Interviewer: The target is a bacterial DUF3703 domain-containing protein: MTGFDPHRLAEERSLELHRRVAAELARDGAIVSRAAERVVAWRASGALHGEYAELWMGLLRGPRGELLRVLVDESEAGRRLRQTSPFSFVVSPRERWGLWREVRERLESGAT

The starting antibody Fv, numbered sequentially along each chain, is: VH: QVQLQESGPGLVKPSGTLSLTCAVSGGSISSDYDFTWVRQPPGRGLEWIGEISYNGRTNYNPSLKSRVTISVDQSKSQFSLKLTSVTAADTAVYYCLRSIFFEYAWGQGTLVTVSS VL: DIQLTQSPSSLSASVGDRVTITCRASQSILKFLNWYQQKPGKAPKFLIFSTYNLLSGVPSRFSGGGSGTDFTLTISSLQPEDFATYYCQQIVSTPKTFGQGTKVEIK

Designer: All structures and outcomes here are a model's predictions, unverified by measurement.

Interviewer: VL K31 forms a salt bridge with target E66. Does K31P compromise predicted binding?

Designer: No, it's a predicted improvement, and this becomes the parent sequence. Proline gives up the bridge but rests against target L59, E66 and V70. Its compact ring probably suits this partly hydrophobic patch.

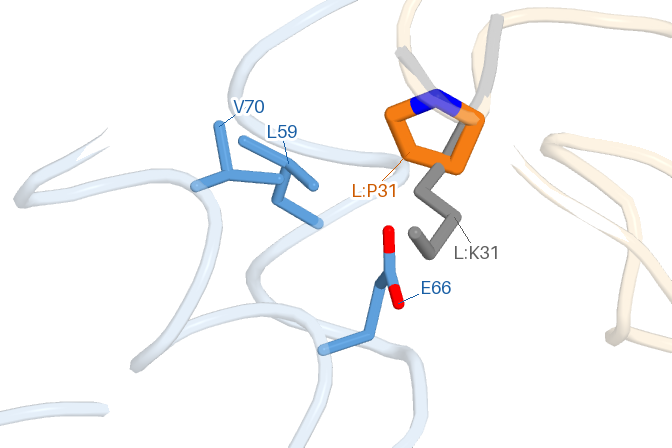
VL K31P beside target L59, E66 and V70, with the old side chain gray, the new orange and target residues blue. In every panel, a dashed line is a polar contact in that particular model; some don't hold up in repeat predictions, and the text doesn't count them.

Interviewer: VH F101 contacts target V39, V40, R43, A53, E54, M57 and R61, while VL S50 touches target G58. How do you classify the effect of F101G with S50A?

Designer: Predicted binding is greatly decreased, and the mutant cannot be placed reliably. Glycine might loosen CDR-H3, or alanine might fit poorly, but their effects cannot be separated.

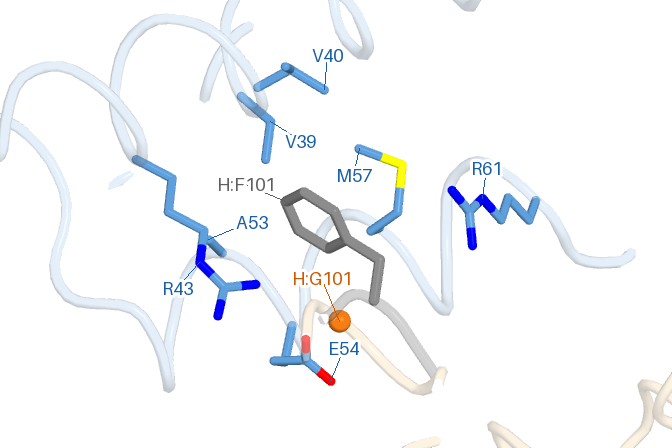
VH F101G overlaid on the parent pose, near target V39, V40, R43 and M57.

Interviewer: At that same patch, is VH F101Y likely to gain or lose affinity?

Designer: Likely neither, so the parent sequence stays. Tyrosine keeps most of the packing, suggesting there is room for its hydroxyl.

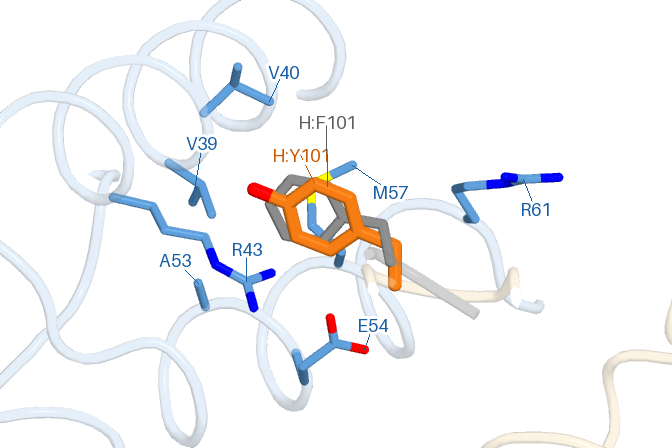
VH F101Y among target V40, R43, A53, E54 and M57.

Interviewer: VH S99 grazes target R43, and VH I100 grazes target R43 and E54. How does predicted affinity change with S99K and I100V?

Designer: It rises, and both carry forward. Valine settles against R43, while lysine only brushes R43 and E54. VL N53 gains a hydrogen bond to the target G58 backbone and VL K96 a salt bridge to target E51, though VH Y54 leaves R43. The benefit may come from the interface settling differently.

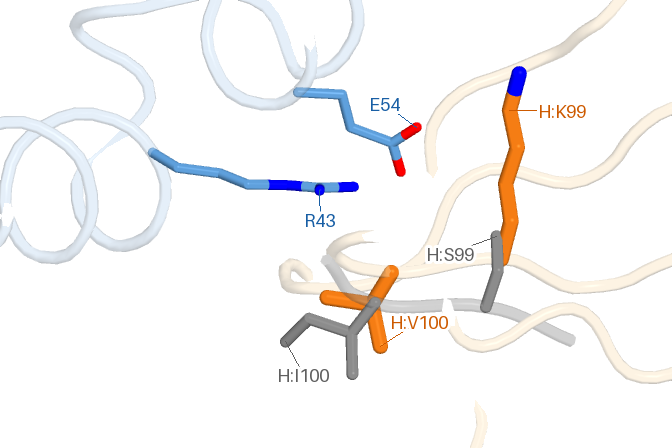
VH S99K and I100V near target R43 and E54.

Interviewer: VL S50 lies against target G58. Does S50G compromise predicted binding?

Designer: No, it is predicted to match the parent sequence, which stays. Glycine makes no lasting contact, so serine's probably contributes little.

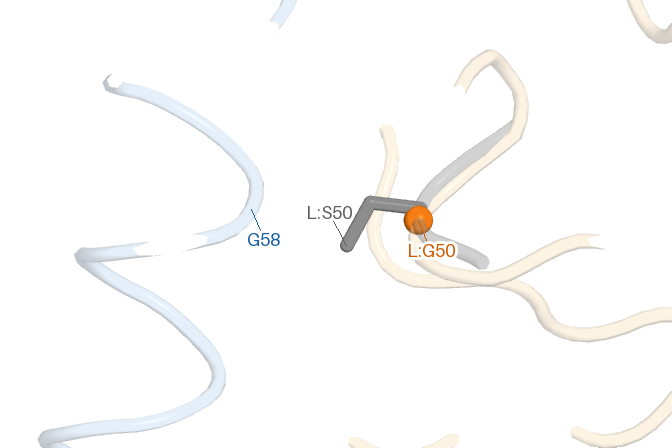
VL S50G beside target G58.

Interviewer: VH D34 forms a salt bridge with target R43, and VL L30 sits against target V70, D73 and A77. With D34Q and L30Q, is binding increased, decreased or unchanged?

Designer: Sharply decreased in the prediction, with no dependable bound arrangement. Losing the charge, making the leucine site polar, or both could be responsible.

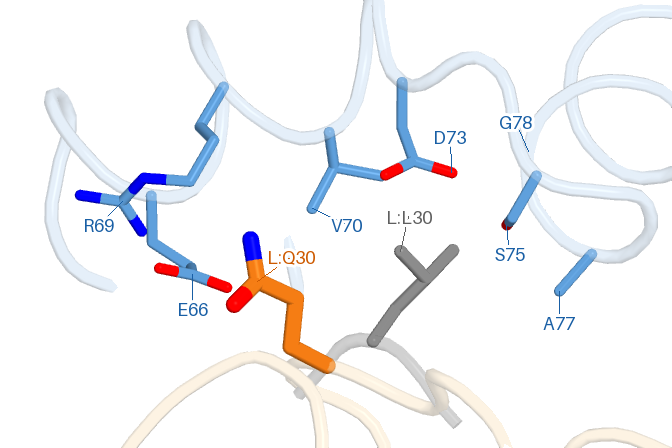
VL L30Q overlaid on the parent pose, near target V70, D73 and A77.

Interviewer: VH D34E lengthens the acid paired with target R43. Is affinity likely to rise or fall?

Designer: Predicted affinity holds, and aspartate stays. Glutamate only skims target R43, G50 and E51, so the salt bridge itself seems dispensable, at least while the charge remains.

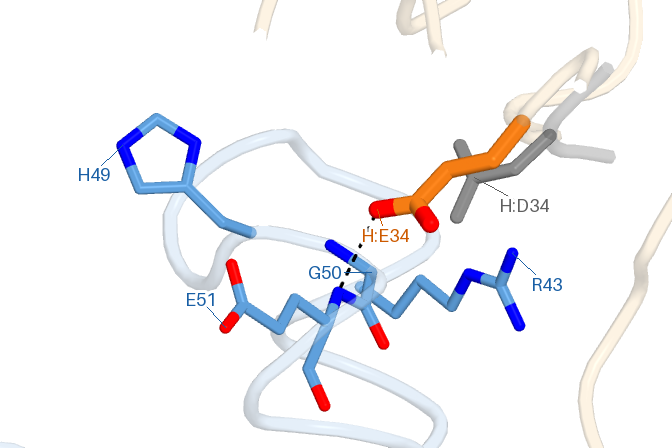
VH D34E near target R43, H49, G50 and E51.

Interviewer: VL P31 touches target L59, E66 and V70. What does P31F do to predicted affinity?

Designer: It falls. Phenylalanine keeps E66 and V70 but misses L59, and hydrogen bonds from VH F101 to target E54 and VL N53 to target G58 disappear. The larger ring may shift the interface, or the loop may need proline's rigidity.

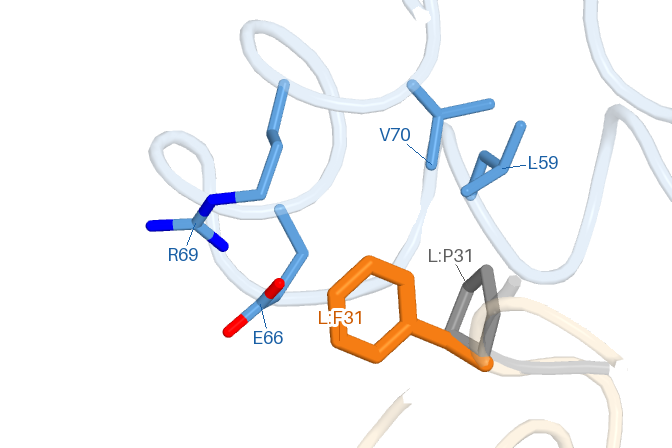
VL P31F beside target L59, E66, R69 and V70.

Interviewer: VL L30 contacts target V70, D73 and A77, and VL framework residue F49 meets target G58. Do L30V and F49L compromise predicted binding?

Designer: Yes, the predicted loss is large. Valine keeps the same partners, leucine moves to target E54, and VL P31 loses target E66. These modest changes don't explain the size of the drop.

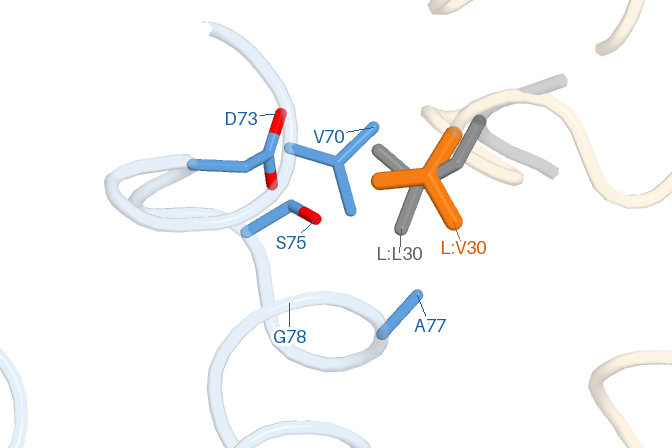
VL L30V near target V70, D73 and A77.

Interviewer: VL L30 and P31 cover the patch around target V70, while VL V92 grazes target E51, A77 and R80. How do you classify L30R, P31H and V92F together?

Designer: Predicted binding is greatly decreased, and no trustworthy pose emerges. Three larger side chains may crowd the surface, but none can be singled out.

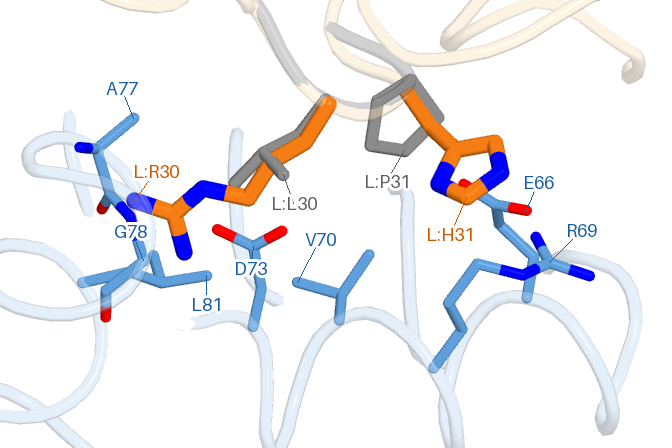
VL L30R and P31H overlaid on the parent pose, near target E66, V70, D73 and A77.

Interviewer: VH V100 rests on target R43, VH Y104 brushes target E54, and VL V92 has those same faint contacts. Is a mutant with V100R, Y104R and V92L likely to gain or lose affinity?

Designer: It is predicted to gain, and becomes the parent sequence. R104 forms a salt bridge with E54, L92 reaches target A77, and R100 still lies against R43. VL N53 also gains a hydrogen bond to the target G62 backbone. Charge pairing and closer packing plausibly help, though no mutation is isolated.

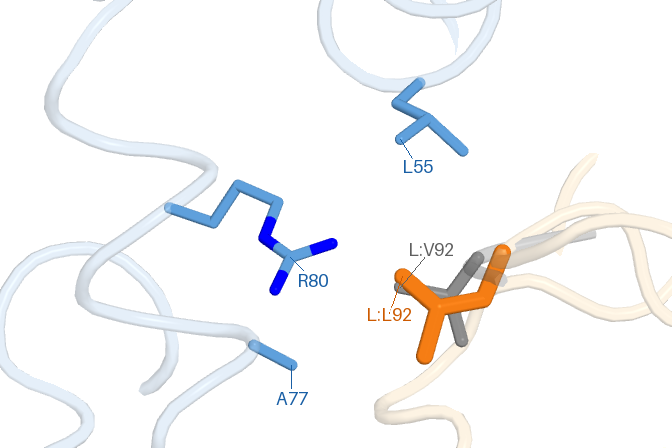
VL V92L near target L55, A77 and R80.

Interviewer: VH Y54 hydrogen-bonds to the target backbone at A44, and VL N53 does so at G58 and G62. N53 and VH F102 both touch target R61. How does predicted affinity respond to Y54L, F102E and N53D?

Designer: It holds steady, so none carries forward. Both new acids form salt bridges with R61, but those backbone bonds vanish and leucine finds no stable partner. Gains and losses may cancel.

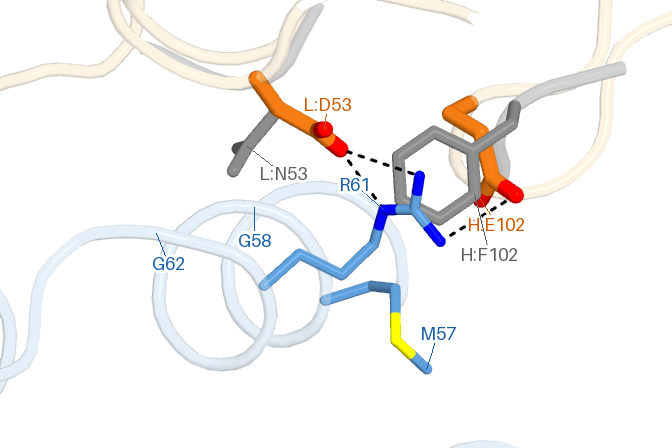
VL N53D and VH F102E around target M57, G58, R61 and G62.

Interviewer: VL F49 now lies against target E54 and G58. Does F49V compromise predicted binding?

Designer: No, the prediction is about level, and F49 stays. Valine loses regular contact while VH K99 moves against E54, perhaps compensating.

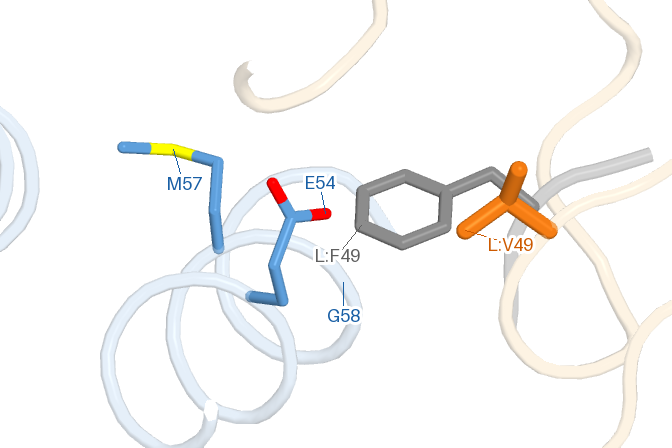
VL F49V near target E54, M57 and G58.

Interviewer: VH D32 touches target R43 and A44, with its backbone hydrogen-bonded to R43. How do you classify D32K?

Designer: Predicted binding is essentially unchanged, and D32 stays. Lysine keeps the backbone bond and the A44 contact, which may explain why reversing the charge is tolerated.

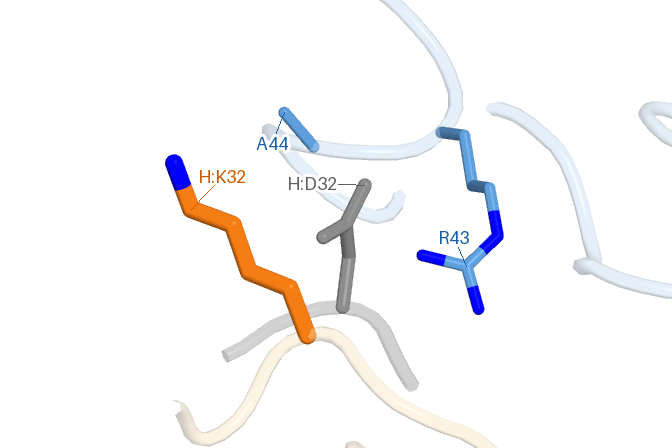
VH D32K beside target R43 and A44.

Interviewer: VH F101 covers target V39, V40, R43, A53 and M57, and its backbone bonds to target E54. Is F101S likely to gain or lose affinity?

Designer: Likely neither, and the parent sequence stands. Serine retains only the backbone bond and the M57 contact. The loop's backbone may therefore matter more than the ring's broad packing.

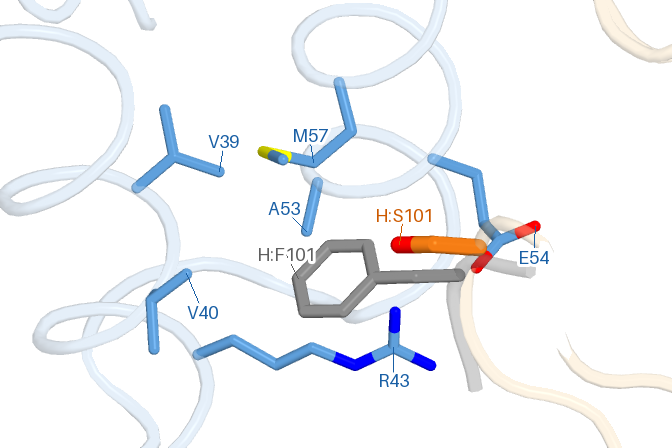
VH F101S among target V39, V40, R43, E54 and M57.

Interviewer: VL F32 nestles against target L55, L59 and L81, and VL S50 against target G58. What happens to predicted affinity with F32L and S50N?

Designer: It falls steeply. Leucine no longer reaches L81, asparagine adds a hydrogen bond to the L55 backbone, and several VH contacts shift. An underfilled hydrophobic patch or crowding near G58 could be the cause.

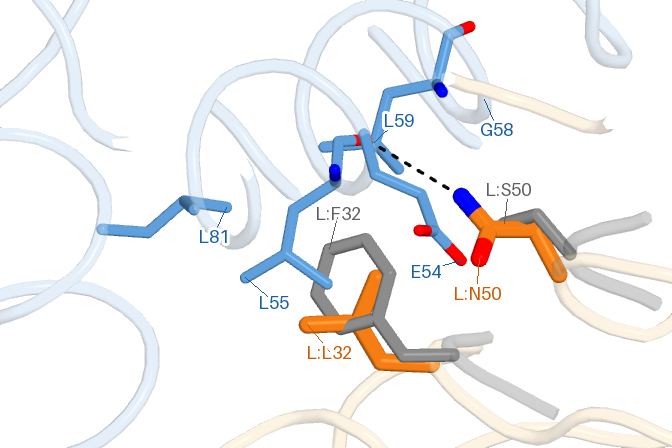
VL F32L and S50N near target L55, G58, L59 and L81.

Interviewer: VH F102 leans on target R61. Does F102L compromise predicted binding?

Designer: No, it is predicted to match the parent sequence, which stays. Leucine also reaches R61, so an aromatic ring seems unnecessary.

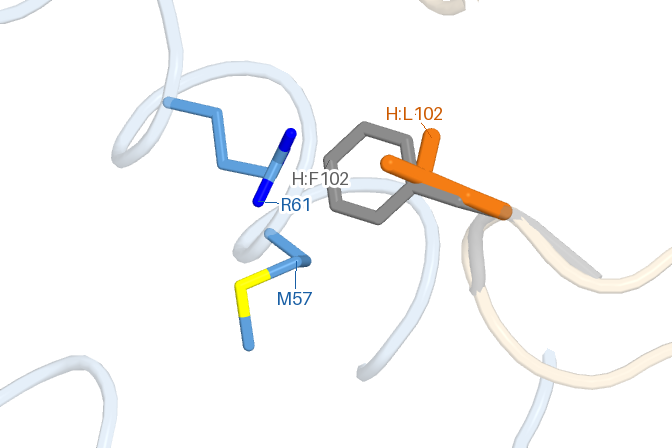
VH F102L beside target M57 and R61.

Interviewer: Which design comes out best?

Designer: The one with VH S99K, I100R and Y104R, plus VL K31P and V92L. It has a confidently modelled interface and is predicted to bind far better than the start: VH: QVQLQESGPGLVKPSGTLSLTCAVSGGSISSDYDFTWVRQPPGRGLEWIGEISYNGRTNYNPSLKSRVTISVDQSKSQFSLKLTSVTAADTAVYYCLRKRFFERAWGQGTLVTVSS VL: DIQLTQSPSSLSASVGDRVTITCRASQSILPFLNWYQQKPGKAPKFLIFSTYNLLSGVPSRFSGGGSGTDFTLTISSLQPEDFATYYCQQILSTPKTFGQGTKVEIK

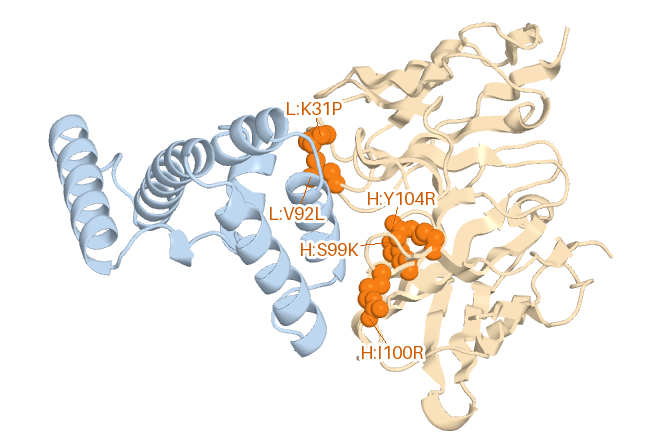
The final complex, with the target pale blue, the binder pale orange and side chains that differ from the start as orange spheres.

Interviewer: What does this target want from a binder?

Designer: The predictions favor nonpolar VL side chains against the target's helical surface at L55, L59, V70, A77 and L81. The clearest preference is proline at VL 31, over lysine or phenylalanine. They also favor keeping VL L30 and F32, since every mutant altering either fares far worse, though always alongside other mutations.

At target E51 and E54, the favored design supplies positive partners in VH R57, VH R104 and VL K96. R104 arrives together with VH R100 and VL L92, so that set is best kept intact.

VH 32, 101 and 102 and VL 49 tolerate some substitution, and extra acids facing target R61 bring no net predicted gain in the combination tried. The predictions argue against bulk at VL 31 and, less certainly, against polar residues at VL 30, neutralizing VH D34, or combining VH F101G with VL S50A.